Side-chain replacements in a nanobody against an ImmA/IrrE family metallo-endopeptidase

The target is an ImmA/IrrE family metallo-endopeptidase from Micrococcaceae, and the sequence used may be one domain of the protein.

Target sequence: MTGPPSGLQRNTPKTYRRTRPDMYNPFTHAEALGLRVVLKDPGHGDDGWYDHQNRTIWLRPGMTYRAQRSTLAHEIVHHQYGDEPTHDPVWHAKREARCNRIAAHRLLKDVDPNDTAGITDMAEWCRIYDVLPWVITTHLERQASVA

Starting nanobody: QVQLVESGGGPVEAGGSLRLSCAASGRTSGISQMAWFRQAPGKEREFLSVLLWKYNLTSIADSVKGRFTMSRDPAKITVYLQMNGLKPEDTAVYYCAADSKRSPNLGEDPDDYDDWGQGTQVTVSS

Co-folded model of the target and the binder:
């Protein structure tokens, strides 16, 4: 599903679910930053892309809300750091890791760890926190590496 | 290095169940995740499940979700694969793998793993 640029009122996903009041909402954050968010295929199997030139974030059509939420949080970080396309694969990988760390922190910093206490199934954690698995693994790895 | 020993394979009738075990020994304190893969004749190794050791958190491949579950015994440094509702299509060599690289990504690719067991054969008859 793709939204029109401006003034056309077709860009809002029909089943867009509101984020719980106690969780980071990247859609509200993107709006506050003046970013356009559109449903358009970035290509190459990617879930999202930040178009620096047009201050626009692309989200692949057909993703679940938790995939949109996780992906949008990642792409917002690209915007905030002013990331432009690069052909340097090492630099690209470093920027992706930074964006993942910041996005995962934002998505999970206010969750109650008791909500997943005793749960050993990753799919349940993803359902409860409404994020993709990479968000959870990134968050857990950052906690382990504080030293 | 980590040494991995699988057991519990064998012949089983369709609809049956098996529990595979994989015991780790050696330099086990560095293990971050352990996984099960399988390889049917003429096919690539297929990811089945992964367990993040520190958090006892598991992820199961969609192809076997609902039939297979993964668990651990931390005292024995052992992981298990409980396989229910077995089908002839589940016939394969089942491999255990361990990763000590502390990556933030779940290890679903065989290349994510440095240490492998020898494999145990599971043969499901119709």
């Amino acid at each position: 599903m793709t939204g029109p640029p401006s003034g056309l009122q077709r860009n809002t996903p029909k089943t867009y679910r509101r984020t719980r009041p106690d969780m980071y909402n990247p859609f509200t954050h993107a709006e506050a930053l003046g970013l356009r968010v559109v449903l358009k295929d970035p290509g190459h199997g990617d879930d999202g892309w930040y178009d620096h030139q047009n201050r626009t974030i692309w989200l692949r059509p057909g993703m679940t809300y938790r995939a949109q939420r996780s992906t949008l949080a990642h792409e917002i970080v690209h915007h905030q750091y002013g990331d432009e396309p690069t052909h340097d694969p090492v630099w690209h990988a470093k920027r992706e890791a930074r964006c993942n760390r910041i996005a995962a922190h934002r998505l999970l910093k206010d969750v109650d760890p008791n909500d997943t206490a005793g749960i050993t199934d990753m799919a349940e954690w993803c359902r409860i926190y409404d994020v993709l698995p990479w968000v959870i693994t990134t968050h857990l790895e950052r906690q382990a590496s504080v030293a | 290095q980590v040494q991995l020993v699988e057991s519990g394979g064998g012949p089983v009738e369709a609809g049956g169940s098996l529990r595979l075990s994989c015991a780790a020994s050696g330099r086990t304190s560095g293990i971050s995740q352990m996984a099960w893969f399988r390889q049917a004749p003429g096919k690539e190794r297929e990811f089945l499940s992964v367990l993040l050791w520190k958090y006892n958190l598991t992820s199961i491949a969609d192809s076997v979700k609902g039939r297979f579950t993964m668990s651990r015994d931390p005292a024995k440094i052992t992981v298990y694969l409980q396989m229910n509702g077995l089908k002839p299509e589940d016939t394969a060599v089942y491999y255990c793998a361990a990763d000590s690289k502390r990556s933030p990504n779940l290890g679903e690719d065989p290349d994510d793993y440095d240490d492998w067991g020898q494999g145990t054969q599971v043969t499901v008859s119709s």

The site centres on a target loop, I119 to D121, and the helical surface after it, including M122, W125, T137, L140 and E141. The nanobody meets it with its CDR2 and CDR3 loops. Numbering is sequential along each chain, with no antibody scheme, and every replacement is in the nanobody. All structures and outcomes here are computed predictions about the interface, untested by experiment.

(1) K54R changes a CDR2 lysine that only grazes target A144. The replacement is predicted to be tolerated, without gain, and the starting design is retained. Arginine rests more fully against A144, but that small contact apparently adds little.

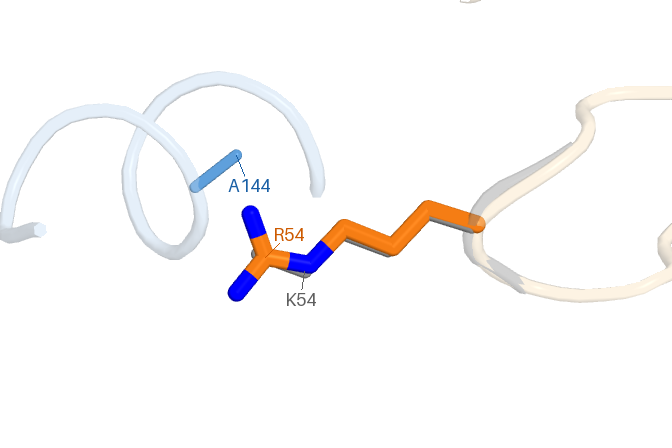
K54R beside target A144, with the old side chain gray, the new one orange and the target blue. The close-ups each come from a single predicted structure, whose polar contacts are dashed; a bond that most other predictions lack is treated as absent in the text.

(2) This mutant combines T58D, S103R, N105Q and L106I. Binder T58 forms backbone-to-backbone hydrogen bonds with target T120 and M122, and its hydroxyl bonds to the T120 backbone. In CDR3, S103 and N105 brush target E141 and T137 respectively, while L106 lies against target M122 and T137. The set is predicted to be severely damaging and is discarded. No reliable binding mode emerges. Aspartate may sit poorly beside the target loop and its acidic D121, but its effect is not isolated.

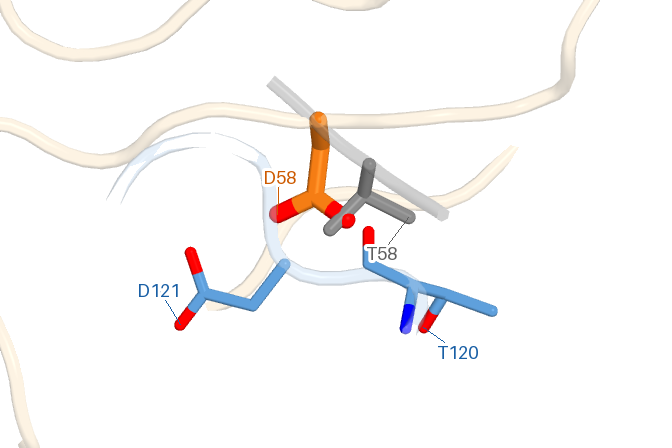
T58D with target T120 and D121.

(3) L57I, T58L, R102I and L106R alter both loops. Binder L57 nestles among target T120, D121, M122 and W125, R102 skims target E141, and T58 and L106 make the contacts just described. Together the replacements are predicted to be very harmful and are dropped. The complex cannot be modelled with confidence. One possible cause is the charge brought to position 106, beside the nonpolar target M122.

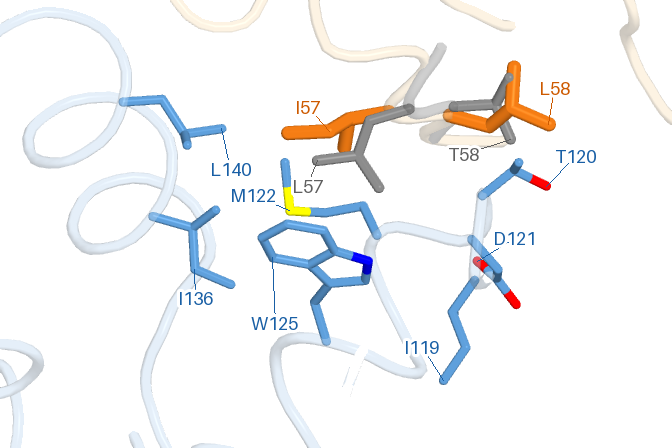
L57I and T58L laid onto the earlier pose, near target T120, M122 and W125.

(4) S59A removes the hydroxyl from a CDR2 serine lying against target M122. It is predicted to be harmless, though no improvement, and is not kept. Alanine preserves the contact, suggesting that the hydroxyl is dispensable.

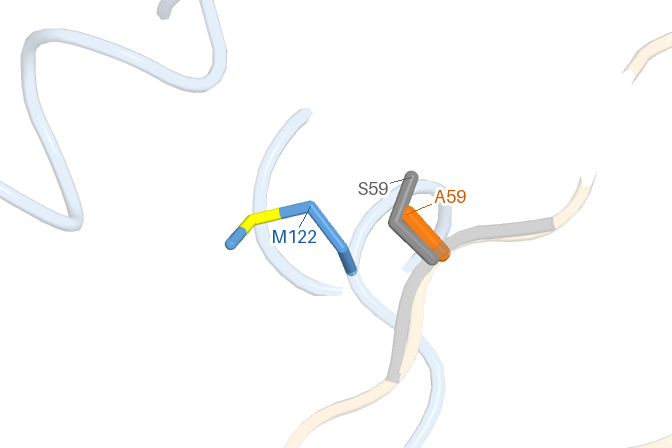
S59A with target M122.

(5) N56G, L57F and S103L change the leucine between target M122 and W125, along with two residues in slight contact, N56 with target T120 and S103 with target E141. The mutant is predicted to be highly damaging and is set aside. It has no dependable pose. A rigid ring may fit poorly at 57, or glycine may loosen CDR2.

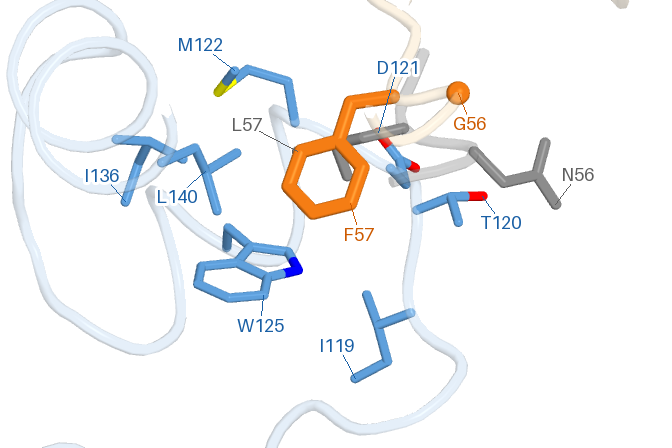
L57F and N56G near target T120, D121, M122 and W125.

(6) N56Y, S59T, S103N and L106I affect the light contacts of binder N56 and S103, and the packing of S59 on target M122 and of L106 on target M122 and T137. This combination is predicted to be harmful, so the starting design stands. Y56 now leans on target T120, but T59 scarcely reaches target M122, I106 loses target T137, and the unchanged L57 loses target D121. N103 remains marginal. The lost packing plausibly outweighs the gain.

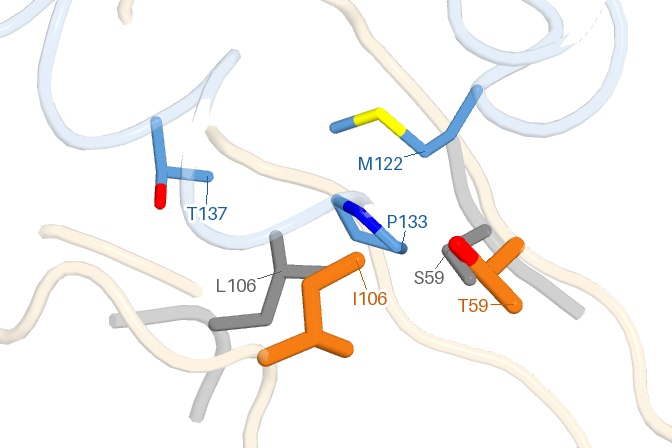
L106I and S59T with target M122, P133 and T137.

(7) Y55F, T58S, S59T and P104A come together. Binder Y55 lies on target L140 and hydrogen-bonds to its backbone, T58 pairs with the target loop, S59 meets target M122, and the P104 backbone bonds to target T137. The mutant is predicted to be tolerated, but is not adopted. F55 contacts target L140 and E141, S58 keeps the backbone pairing, and T59 still meets target M122. The side-chain hydrogen bonds at 55 and 58 disappear, as do the bond from 104 and the contacts of L57 with target D121 and L106 with target M122. These interactions seem either minor or compensated.

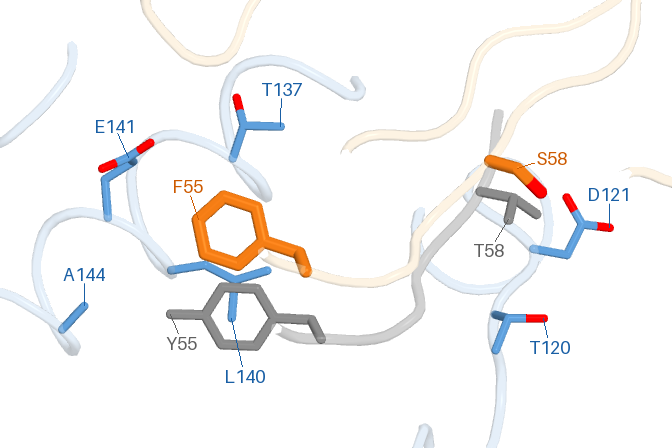
T58S and Y55F with target T120, D121, L140 and E141.

(8) L57Y, N105Y and L106T replace both leucines that touch target M122, plus an asparagine that grazes target T137. The result is predicted to be strongly damaging and is rejected. No trustworthy complex is obtained. More polar side chains around the methionine could weaken the nonpolar contact, although the three effects cannot be separated.

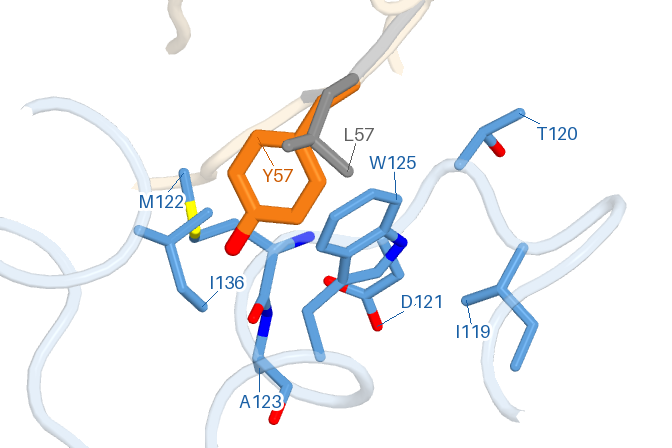
L57Y laid onto the earlier pose, among target T120, M122, A123 and W125.

(9) Y55F, L57I, T58S and S59A all fall in CDR2, where Y55 touches target L140 and the others engage the target stretch from T120 to W125. The mutant is predicted to be advantageous and becomes the best design so far. F55 spreads over target L140, E141 and A144, I57 contacts target M122 and W125, S58 keeps the backbone pairing, and A59 stays against target M122. Binder L106 moves from target T137 to P133, while binder L52 takes up T137. The benefit may come from this collective repacking, and no single replacement can claim it.

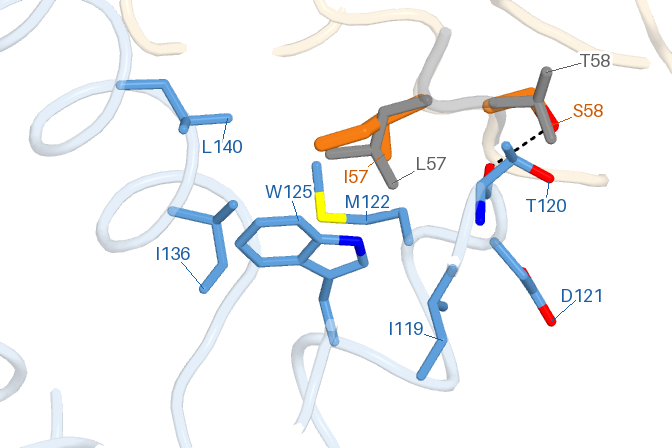
L57I and T58S with target T120, D121, M122 and W125.

(10) P104Y replaces the proline whose backbone bonds to target T137. It is predicted to be neutral and is not carried forward. Tyrosine lies against target E141 and A144, and L106 regains target T137. However, the bond from 104 goes, L52 leaves target T137, and target E141 loses both its contact with binder F55 and a salt bridge with binder R102. Gains and losses appear to cancel.

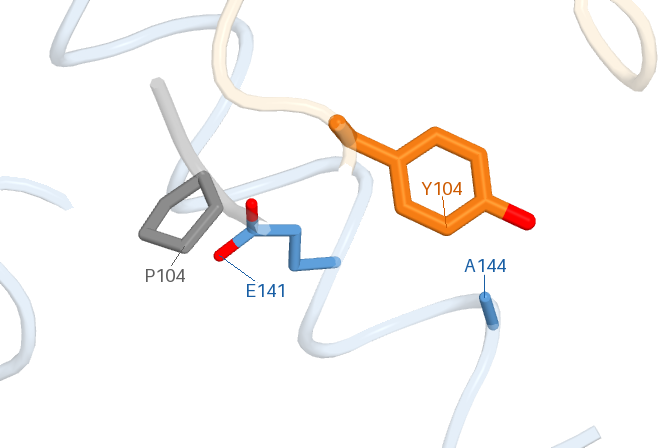
P104Y with target E141 and A144, the old binder laid onto the new pose.

(11) F55I, N56M, A59G and R102N remove the ring on target L140, E141 and A144, an asparagine near target T120, the methyl on target M122 and the salt bridge to target E141. The mutant is predicted to be very harmful and is discarded. Its placement is uncertain, so the loss of aromatic packing and of charge pairing are only candidate explanations.

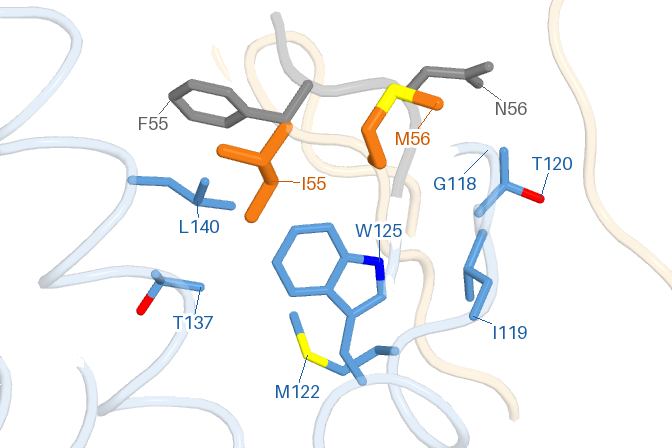
F55I and N56M laid onto the earlier pose, near target T120, W125, T137 and L140.

(12) I57M alone exchanges the isoleucine that contacts target M122 and W125. It is predicted to be damaging, and isoleucine stays. Methionine keeps both contacts and adds target T120 and D121, while binder L106 loses target P133. Touching more residues is evidently not enough, and a branched, less flexible side chain may fit here better.

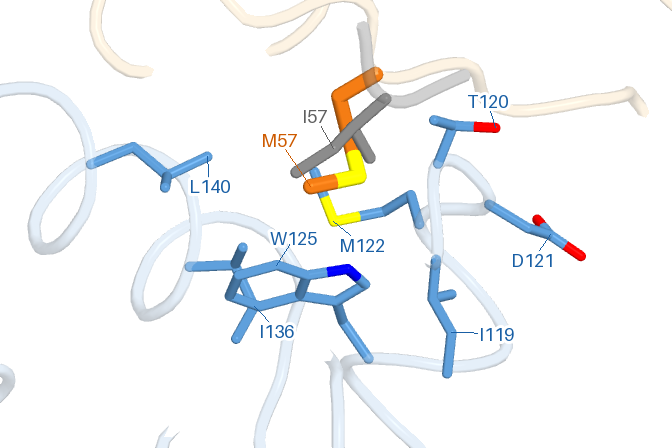
I57M among target T120, D121, M122 and W125.

(13) K54L, I57M, P104V and N105H are applied jointly. Beforehand, K54 rests on target A144, I57 on target M122 and W125, P104 bonds to target T137, and N105 brushes target W134 and T137. This set is predicted to be severely harmful and is dropped. No convincing pose is found. Methionine probably contributes, given its effect alone, but the larger loss suggests a further cost from the others.

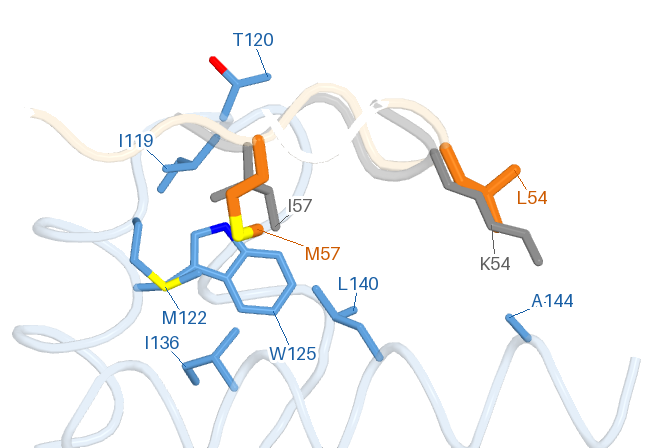
I57M and K54L with target M122, W125, L140 and A144.

(14) I57L, D99G and G107M restore leucine against target M122 and W125 and change two CDR3 residues that have no persistent target contact. The mutant is predicted to be helpful and is now the best design so far. L57 adds target T120, F55 loses target A144, and neither G99 nor M107 steadily touches the target. Leucine may fit better, or CDR3 may be reshaped indirectly; the contacts do not settle which.

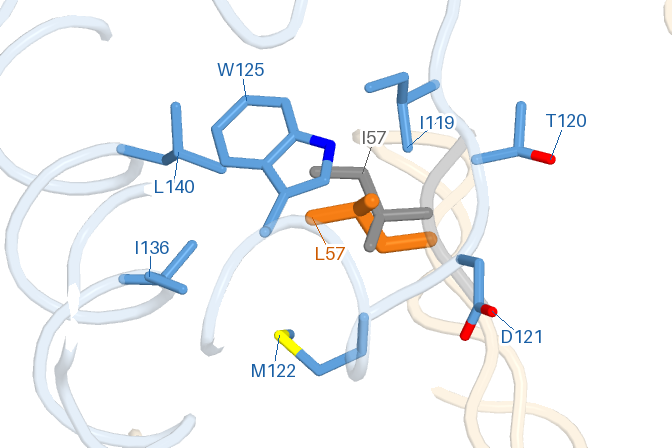
I57L with target T120, M122 and W125.

(15) F55S puts a small polar residue in place of the ring lying on target L140 and E141. This single replacement is predicted to be highly damaging, and phenylalanine is retained. The nanobody no longer finds a credible pose. Since both tyrosine and phenylalanine support the modelled complex, a broad ring against this helix is probably an anchor.

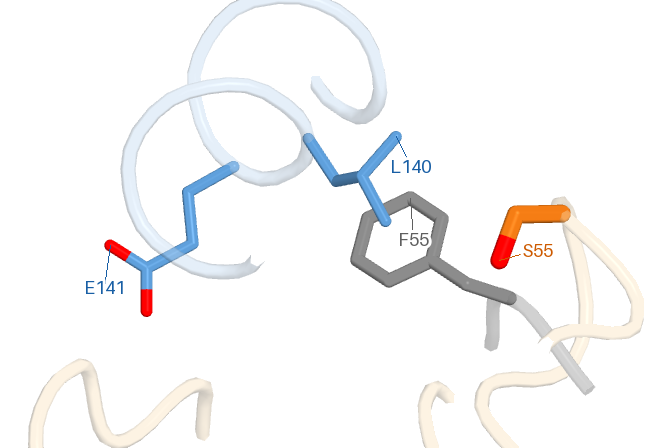
F55S with target L140 and E141.

(16) N105E adds a negative charge where asparagine just reaches target W134. It is predicted to be harmless but brings no benefit, and is not kept. Glutamate touches W134 just as lightly, which probably explains the indifference.

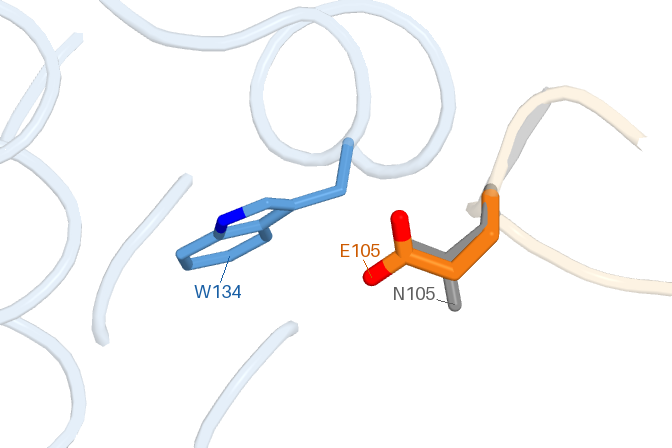
N105E with target W134.

(17) K54I, L57F, S58Y and N105G are combined. At this stage K54 forms a salt bridge with target E141, L57 contacts target T120, M122 and W125, S58 pairs with the target backbone, and N105 skims target W134. The mutant is predicted to be strongly harmful and is rejected. Without a reliable complex the cause is unresolved, but two new rings could crowd the target loop, and isoleucine cannot form the salt bridge.

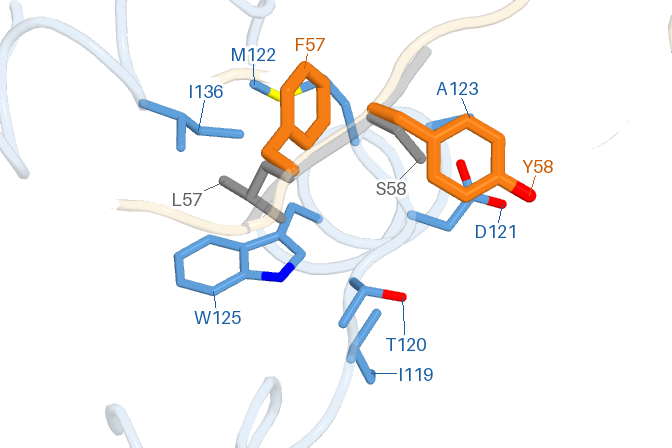
L57F and S58Y laid onto the earlier pose, near target T120, D121, M122 and W125.

(18) N105Y by itself replaces the asparagine at the edge of target W134. It is predicted to be advantageous and is adopted. Tyrosine packs against W134 and hydrogen-bonds to target N100, although binder L106 loses target M122. A ring with a polar tip seems to offer what asparagine and glutamate cannot. The same replacement occurs in mutant 8, whose loss therefore probably reflects the accompanying replacements or the different background.

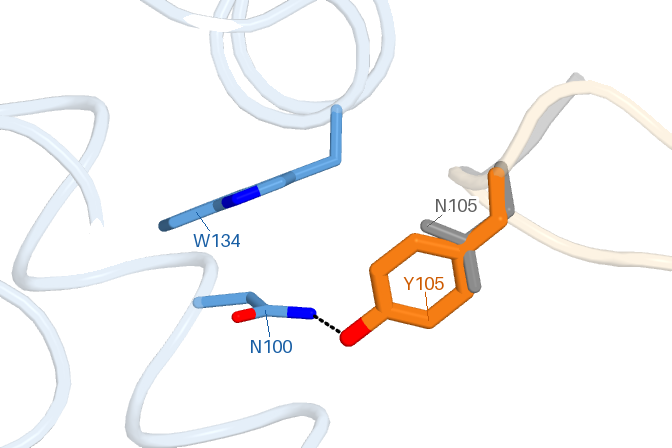
N105Y with target N100 and W134.

Mutant 18 is the best design overall, with a predicted interface far better than that of the starting nanobody. It carries Y55F, T58S, S59A, D99G, N105Y and G107M.

Final sequence: QVQLVESGGGPVEAGGSLRLSCAASGRTSGISQMAWFRQAPGKEREFLSVLLWKFNLSAIADSVKGRFTMSRDPAKITVYLQMNGLKPEDTAVYYCAAGSKRSPYLMEDPDDYDDWGQGTQVTVSS

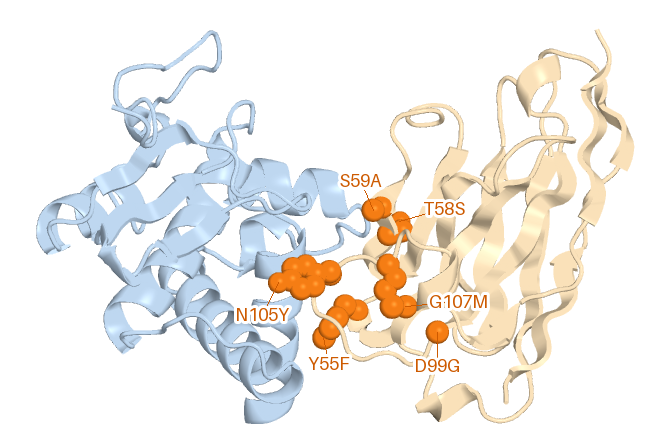
The final complex, with the target pale blue, the nanobody pale orange and side chains that differ from the start as orange spheres.

The predictions favor a binder anchored through CDR2, with an aromatic ring at 55 against target L140 and E141, and a branched aliphatic residue at 57 against target M122 and W125. Serine or threonine suits 58, whose backbone pairs with target T120 and M122, and a small residue suits 59. In CDR3 they favor tyrosine at 105, reaching target W134 and N100, and retain leucine at 106 beside target P133. Binder L52 and P104 on target T137, and a salt bridge from K54 to target E141, complete the modelled interface. Serine at 55 and methionine at 57 are each disfavored on their own. Rings at 57, bulky or acidic residues at 58 and replacements of L106 also look best avoided, although that evidence comes only from mutants with several changes.